Interviewer: How does the starting minibinder sit on its target, an L,D-TPase catalytic domain-containing protein from an Anaerolineaceae bacterium?

Target: MTEIEYHVQAIHLRFIQPEEFEPISPEVNPSDKRIDVSIALQTLTAYENDRVVLKTKVSTGIPDRRNIPGLISTNTPTGEFHVYSKMPSKHMGDGQLTSDLEAYKLPGVPWTTFFAPNGVAFHGTYWHDNFGMMMSHGCVNMRTEEAKWIFRWTTPVSAPEIWEQTGYGTLVIVK

Starting binder: GTAHIENEEDLKRLANRIGQETKEELERESGLPVKYQVDYDSISFEEDEEKGEAELTFQVFFNFSNLSLLVVPFLVHLRRR

Predicted starting complex, target first:
């Protein structure tokens, strides 16, 4: 089609002040920060050395015991990971290349901190409040204010002029 | 507005044009320099071939004088003329 009429809307605008990027506990050595996620308990615990600085309920991936080639599992992966990227806002899609699973789009997902392959991240949640229950497609869904806290607390440190901050960061253990 | 859309690169050009036009409007309204960045990985395009309509979504980051950040998710409704 050579010529197309279009109309533009802006939706879910977020104005973010620079103080919202202020790092939390920047004086603590980055190697002394760790996040533990318990899938069984649906909890996240953040440590500075052996001191708990946050403990909260989260929502991890809905169990998917099928191993279908070409289909991304909804399970939250277990193992040892490191934060590698963060974005103050992320459009999330289902990325599905095969049939059967319901397609979804999540525009403007707030305070996204990526730690595992296939875009698995801690992030805020505006579409449900069922924390302590498995609800996601692999990500660790958090209350938005707590996802913001994780975003600010973890390394690498981000800033308002950096729309995606990459780097080797905070240790994340999922069990 | 109007646009020529045949492929993925045309979608990226449209997204960037919208970002640039929005940057210019924001500069006029605020009186501050504004930088923008289109999140090209966020681009999603869905067609309704029966109606000759489509929907393009993406987000753009706008930074005001290296201080404040505005994140704008755009929804673009496209229709054949």
């Amino acid at each position: 089609m050579t010529e197309i009429e279009y109309h533009v809307q802006a939706i879910h605008l977020r104005f973010i002040q620079p103080e919202e990027f202020e790092p939390i506990s920047p004086e603590v050595n980055p190697s002394d920060k760790r996040i533990d996620v318990s899938i069984a308990l649906q909890t996240l615990t953040a440590y500075e050395n052996d001191r708990v600085v946050l403990k909260t309920k989260v929502s991890t991936g809905i169990p998917d015991r099928r191993n279908i080639p070409g289909l991304i599992s909804t399970n939250t992966p277990t193992g040892e990971f490191h934060v590698y990227s963060k974005m103050p806002s992320k459009h999330m899609g289902d990325g599905q290349l095969t049939s059967d699973l319901e397609a979804y789009k999540l525009p403007g997902v707030p305070w996204t901190t990526f730690f595992a392959p296939n875009g698995v991240a801690f992030h805020g949640t505006y579409w449900h409040d069922n924390f302590g229950m498995m609800m996601s497609h692999g990500c660790v869904n958090m209350r938005t204010e707590e996802a913001k806290w994780i975003f600010r607390w973890t390394t690498p440190v981000s800033a308002p002029e950096i729309w995606e901050q990459t780097g080797y960061g905070t240790l994340v253990i999922v069990k | 507005g109007t646009a020529h859309i045949e492929n993925e690169e045309d979608l990226k050009r449209l997204a960037n044009r919208i970002g640039q036009e929005t940057k210019e409007e924001l500069e006029r309204e605020s009186g501050l320099p504004v930088k923008y960045q289109v999140d090209y990985d966020s681009i999603s395009f869905e067609e309704d071939e029966e109606k000759g309509e489509a929907e393009l979504t993406f987000q753009v980051f706008f930074n005001f004088s290296n201080l404040s950040l505005l994140v704008v998710p755009f929804l673009v409704h496209l229709r054949r003329r």

Designer: The binder's last strand pairs with the target's N-terminal strand, making backbone hydrogen bonds from target Glu5 to Ile16. Its first strand also bonds to target Ile4 and Tyr6, while its middle strands reach target Ser89, Lys105 and Trp163. All structures and outcomes here are computed predictions, untested by experiment. Each round makes replacements in the best binder so far, the template.

Interviewer: What comes of changing phenylalanine 74 to aspartate and leucine 78 to serine?

Designer: Phe74 rests on target Val8 and Ala10, and Leu78 on target Ile4 and Tyr6. Predicted affinity is lower, so the template stays. No reliable pose emerges; lost hydrophobic cover may be responsible, but neither replacement is isolated.

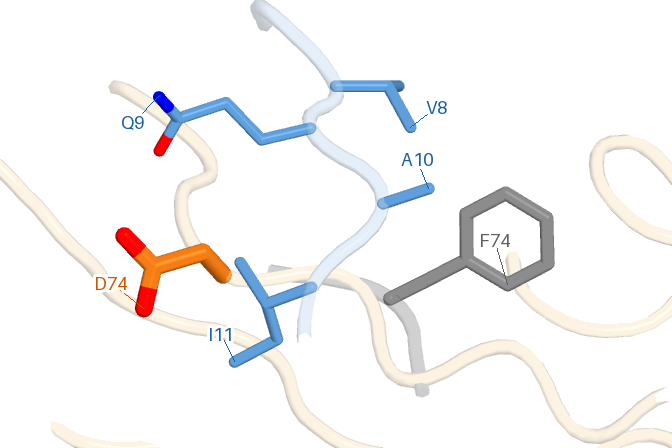
Phenylalanine 74 to aspartate, overlaid on the earlier pose, with the old side chain gray, the new one orange and target Val8 to Ile11 blue. Only one of the repeated predictions is pictured each time, with dashes for its possible hydrogen bonds; the text goes by what most predictions agree on, which may be fewer bonds.

Interviewer: And valine 76 to alanine with leucine 78 to arginine?

Designer: Val76 covers target Tyr6 and Val8, next to Leu78 on target Ile4 and Tyr6. The calculation disfavors the pair and cannot place it confidently. A smaller side chain and a charged one probably suit this hydrophobic patch poorly.

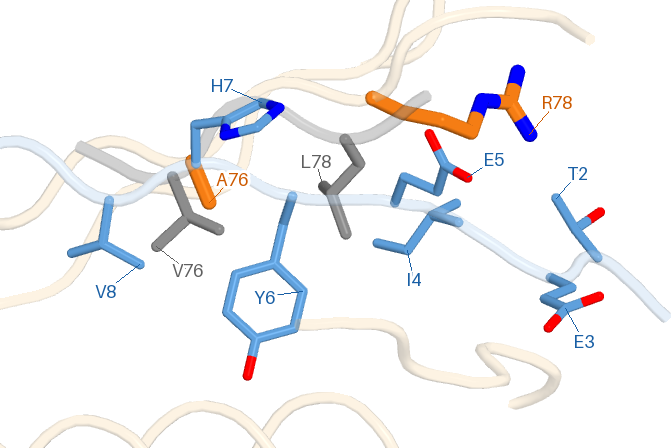
Leucine 78 to arginine and valine 76 to alanine, beside target Thr2 to Val8.

Interviewer: What about glutamine 59 to asparagine and arginine 79 to leucine?

Designer: Gln59 hydrogen-bonds to target Ser89 and touches Lys90; Arg79 pairs with the backbone of target Glu5. This variant is inferior by the score, and its pose is uncertain. Asparagine may be too short to reach Ser89, or leucine may suit the acidic neighbor less well.

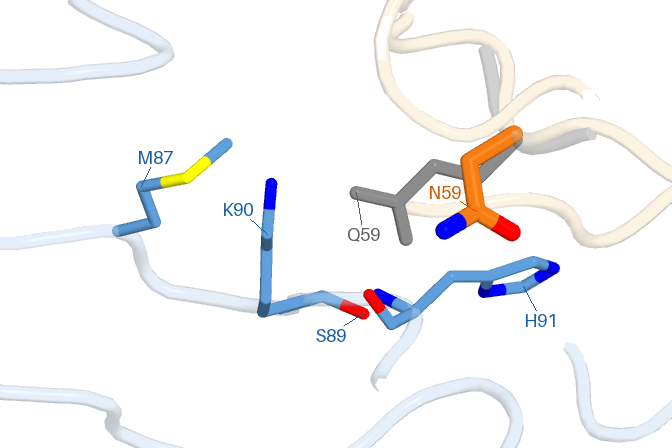
Glutamine 59 to asparagine, overlaid on the earlier pose near target Ser89 and Lys90.

Interviewer: How do leucine 67 to tyrosine and leucine 70 to valine fare?

Designer: Leu67 grazes target Pro18 and Pro160, while Leu70 lies against target Leu13 and Phe15. Predicted affinity is about the same, and neither is kept. Tyr67 settles on Pro18 and Val70 retains leucine's partners, but binder Phe64 loses Phe15, perhaps offsetting any gain.

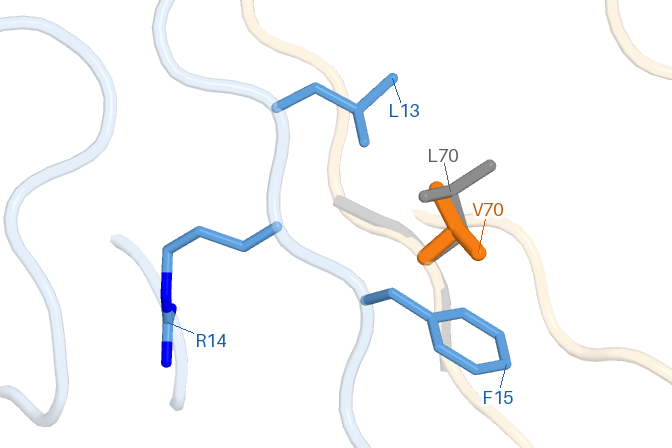
Leucine 70 to valine, beside target Leu13, Arg14 and Phe15.

Interviewer: And glutamine 37 to lysine with serine 44 to threonine?

Designer: Gln37 leans on target Trp163, and Ser44 only brushes target Lys105. The pair is level with the template by the score and is set aside. Both new residues reproduce those contacts, which may explain the tie, though binder Gln59 loses its packing against target Ser89.

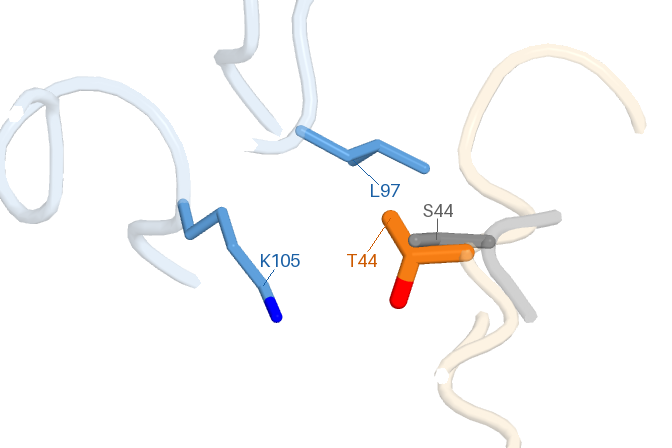
Serine 44 to threonine, near target Leu97 and Lys105.

Interviewer: What follows from phenylalanine 64 to isoleucine and arginine 80 to leucine?

Designer: Phe64 meets target Phe15, while Arg80 hardly reaches target Ile4. The calculation has no real preference, so the template stands. Leu80 gains packing against Ile4, but Ile64 nearly leaves Phe15, and binder Glu46, Gln59 and Arg81 shed some packing. These changes may cancel.

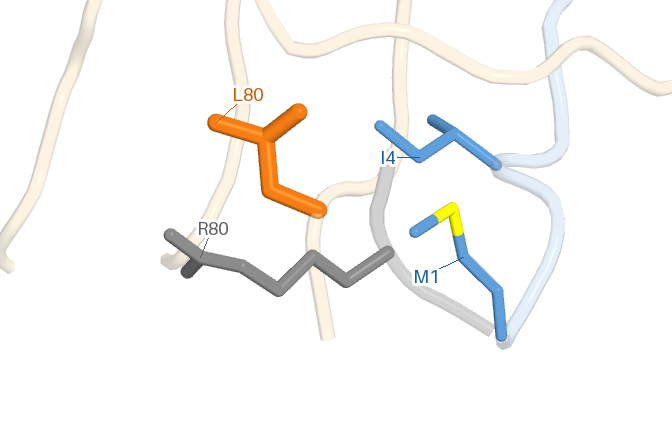
Arginine 80 to leucine, near target Met1 and Ile4.

Interviewer: What about leucine 69 to isoleucine and arginine 81 to methionine?

Designer: Leu69 bonds to the backbone of target Ile16 and nestles among Ile16, Phe21 and Pro88. Arg81 lies along target Glu3 to Glu5, forming a salt bridge with Glu3. The modelled interface deteriorates, leaving no dependable pose. Isoleucine's different branching or the missing positive charge could be the cause.

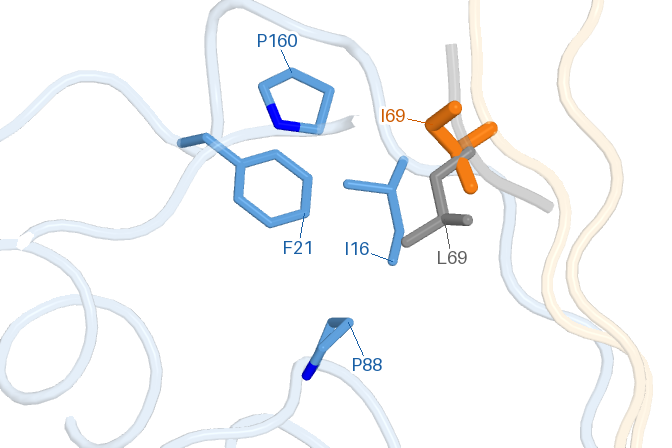
Leucine 69 to isoleucine, among target Ile16, Phe21, Pro88 and Pro160.

Interviewer: And isoleucine 5 to leucine with histidine 77 to arginine?

Designer: Ile5 touches target Ile4, and His77 pairs with the backbone of target His7. Predicted affinity hardly moves, so neither is retained. Both contacts survive, and Arg77 adds a hydrogen bond to target Gln9, which may gain little in competition with water.

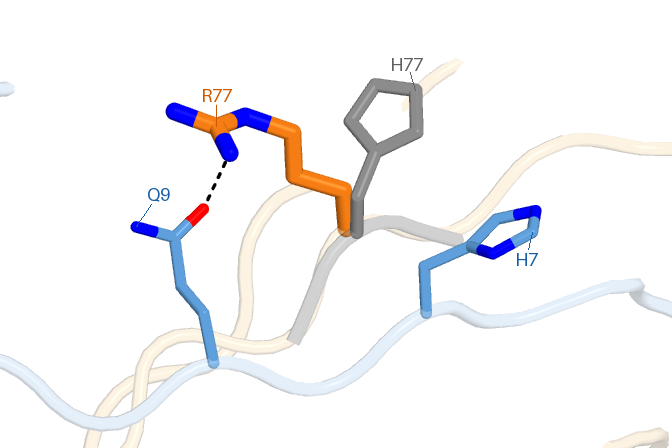
Histidine 77 to arginine, beside target His7 and Gln9.

Interviewer: How does the round with threonine 2 to serine and leucine 70 to tryptophan go?

Designer: Thr2 skims target Glu3 to Tyr6, and Leu70 sits against target Leu13 and Phe15. The variant is disfavored by the calculation and has no trustworthy placement. Since valine is tolerated at 70, tryptophan may be too bulky, although Ser2 could contribute.

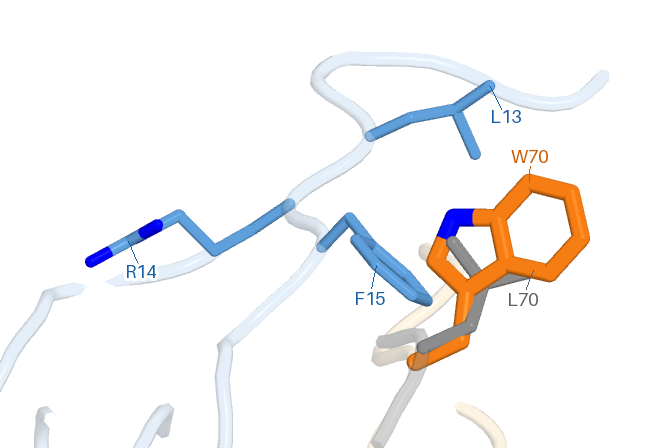
Leucine 70 to tryptophan, beside target Leu13, Arg14 and Phe15.

Interviewer: What about isoleucine 18 to asparagine and leucine 67 to glycine?

Designer: Ile18, in the binder's helix, rests on target Val8; Leu67 has only glancing contact with target Pro18 and Pro160. Predicted affinity is far higher, and this becomes the template. Asn18 scarcely touches Val8, Gly67 remains marginal, and binder Gln59 loses its packing on target Lys90. The contacts do not explain the gain.

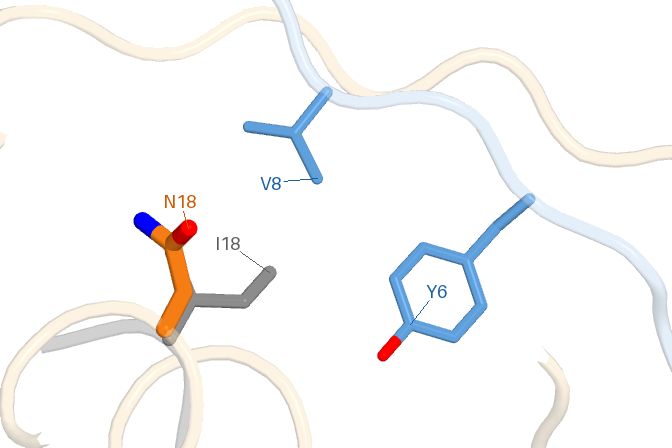
Isoleucine 18 to asparagine, near target Tyr6 and Val8.

Interviewer: And glutamine 37 to valine with serine 68 to asparagine?

Designer: Gln37 contacts target Trp163, while Ser68 touches target Phe15 and hydrogen-bonds to Gln17. The modelled interface deteriorates sharply, and the pair is dropped. With no credible pose, I can only suggest that valine falls short of Trp163 or asparagine fits poorly beside Phe15.

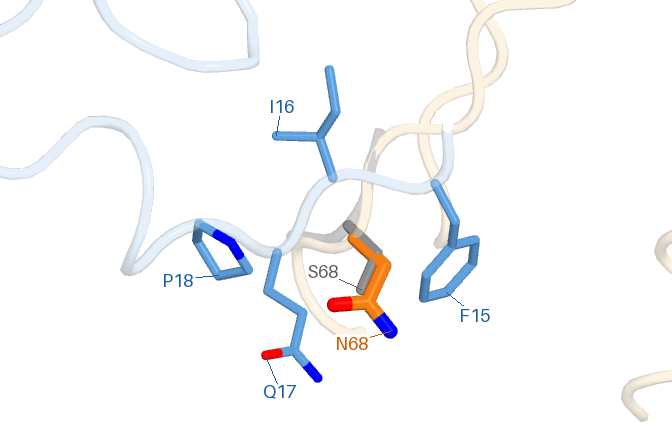
Serine 68 to asparagine, beside target Phe15 to Pro18.

Interviewer: What happens with alanine 3 to valine and phenylalanine 61 to asparagine?

Designer: Ala3 pairs with the backbone of target Ile4 and touches Tyr6; Phe61 lies against target Trp163. The result is far inferior by the score, with its position unresolved. Losing aromatic packing on Trp163 is a plausible cause, though this round cannot separate the replacements.

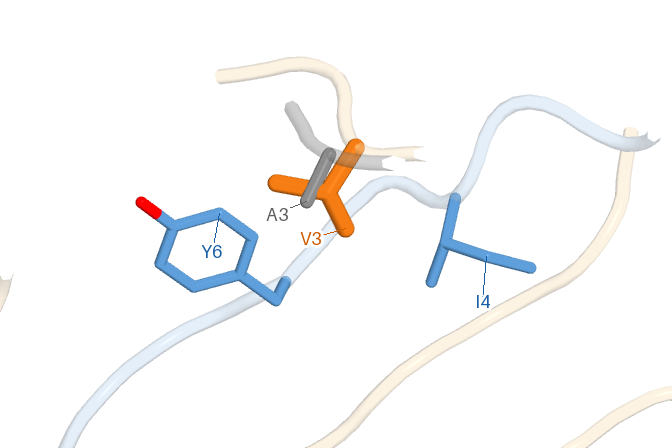
Alanine 3 to valine, overlaid on the earlier pose near target Ile4 and Tyr6.

Interviewer: And serine 44 to aspartate with proline 73 to asparagine?

Designer: Ser44 lightly touches target His91 and Lys105. Pro73 bonds to the backbone of target Ile11 and rests against Ile11 and His12. The modelled interface improves greatly, giving a new template. Asp44 forms a salt bridge with Lys105, while Asn73 pairs with the backbones of both Ile11 and His12 and touches target Pro107.

Charge pairing and the backbone NH that proline lacks could each help. Elsewhere, binder Thr2 and Leu70 gain packing on target Glu5 and Leu13, respectively, though binder Asp41 approaches the like-charged target Glu164.

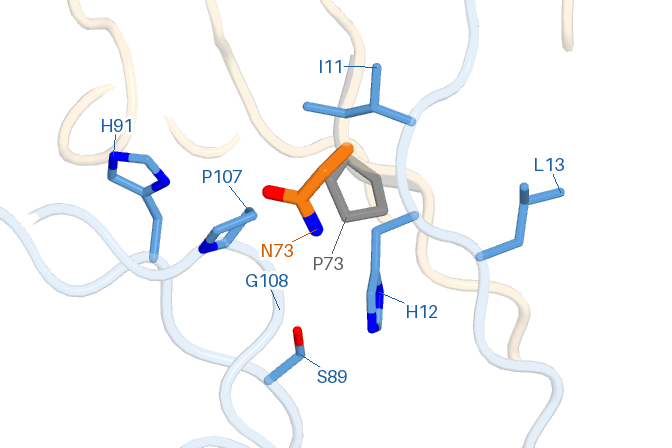
Proline 73 to asparagine, near target Ile11, His12 and Pro107.

Interviewer: What about threonine 2 to phenylalanine and phenylalanine 74 to leucine?

Designer: Thr2 now meets target Glu5, and Phe74 covers target Val8 and Ala10. Predicted affinity is essentially unchanged, so the template stays. Phe2 shifts to target Ile4, and Leu74 keeps only Ala10. Binder Asn73 and Arg80 gain packing, but binder Gly1 and Ala3 lose their backbone bonds to the target, possibly an even trade.

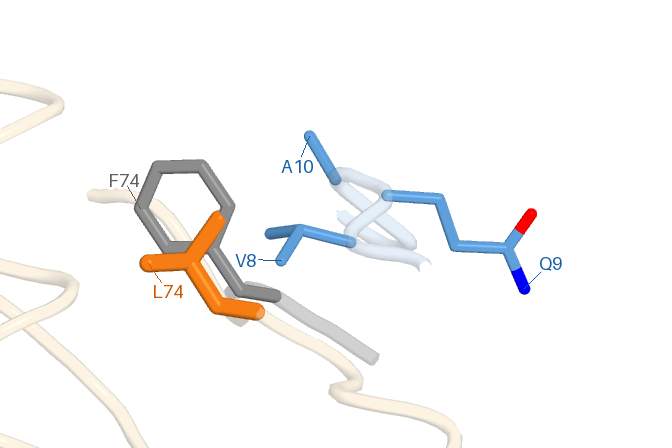
Phenylalanine 74 to leucine, beside target Val8, Gln9 and Ala10.

Interviewer: How do serine 68 to valine and phenylalanine 74 to asparagine fare?

Designer: Ser68 engages target Phe15 and Gln17, and Phe74 still covers target Val8 and Ala10. The calculation favors this variant, which becomes the template. Val68 only skirts target Phe15 to Pro18, Asn74 keeps Val8, and binder His77 loses a hydrogen bond to target Gln9. These contacts leave the gain unexplained, but position 74 apparently needs no aromatic ring.

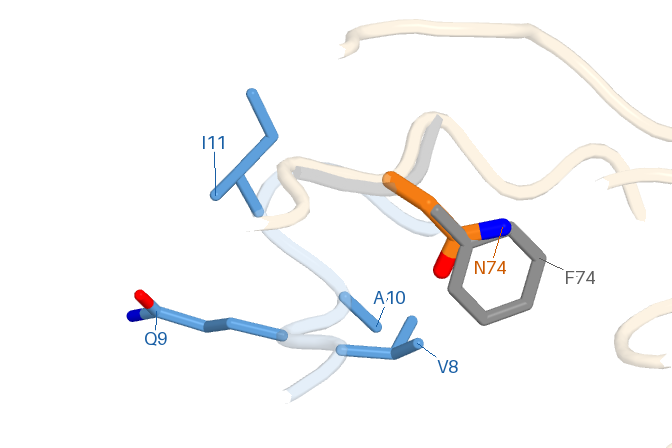
Phenylalanine 74 to asparagine, beside target Val8 to Ile11.

Interviewer: And alanine 3 to valine with phenylalanine 64 to tyrosine?

Designer: Ala3 holds target Ile4 and Tyr6, and Phe64 meets target Phe15. The variant roughly ties by the score and is not kept. Those contacts persist, and binder Arg81 gains a salt bridge with target Glu3. Valine's tolerance here suggests that losing Phe61 drives the earlier setback, though the templates differ.

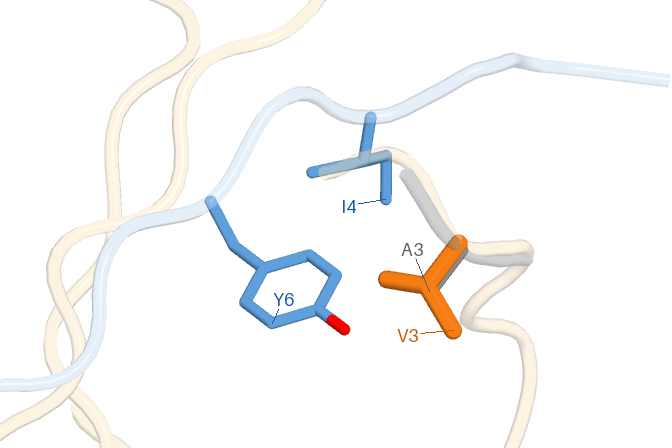
Alanine 3 to valine, beside target Ile4 and Tyr6.

Interviewer: What about arginine 17 to glutamate and asparagine 73 to histidine?

Designer: Arg17, in the helix, just reaches target Tyr6; Asn73 pairs with target Ile11 and His12 and touches Pro107. Predicted affinity is lower, so the template stays. Glu17 makes no lasting target contact, while His73 keeps asparagine's contacts and adds packing on Ile11. Binder Asn63 gains target Glu161, and binder Asp41 is no longer close to target Glu164. Nothing here clearly accounts for the decline.

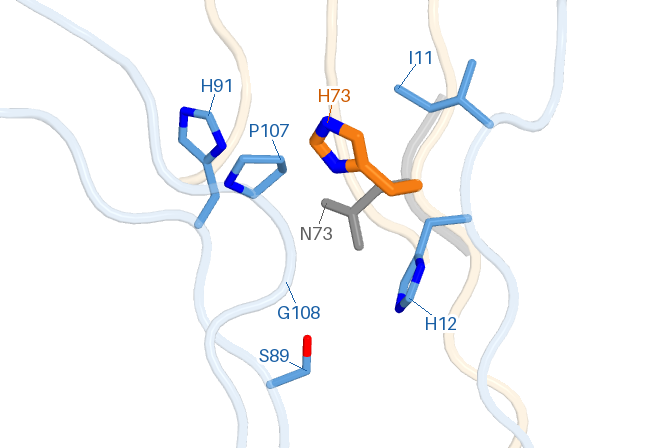
Asparagine 73 to histidine, near target Ile11, His12 and Pro107.

Interviewer: Which design is best overall?

Designer: The one carrying Asn18, Asp44, Gly67, Val68, Asn73 and Asn74. It is far superior to the start by the score, with a confidently modelled interface.

Final binder: GTAHIENEEDLKRLANRNGQETKEELERESGLPVKYQVDYDSIDFEEDEEKGEAELTFQVFFNFSNGVLLVVNNLVHLRRR

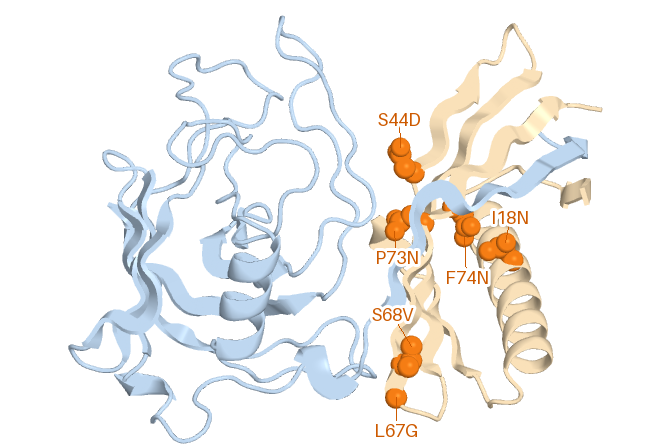
The final complex, with the target pale blue, the binder pale orange and side chains that differ from the start as orange spheres.

Interviewer: What does this target want from a binder?

Designer: The predictions favor a long strand paired with target Glu3 to Ile16, including a backbone NH at binder position 73, where the best design has asparagine. They favor keeping moderately sized hydrophobic residues along it: Leu69 among target Ile16, Phe21 and Pro88, Leu70 on target Leu13 and Phe15, and Val76 and Leu78 over target Ile4, Tyr6 and Val8.

Beside that strand, the favored binder has aromatic Phe61 against target Trp163, Gln59 hydrogen-bonding to target Ser89, and acidic Asp44 and Glu46 facing target Lys105. Binder positions 18, 67 and 74 need no large hydrophobic side chain.

The calculation disfavors variants with polar residues at 61 or 78, shorter ones at 59 or 76, isoleucine at 69 or tryptophan at 70, and strongly disfavors Val37 with Asn68. Because the replacements come in pairs, each single-position preference remains an inference.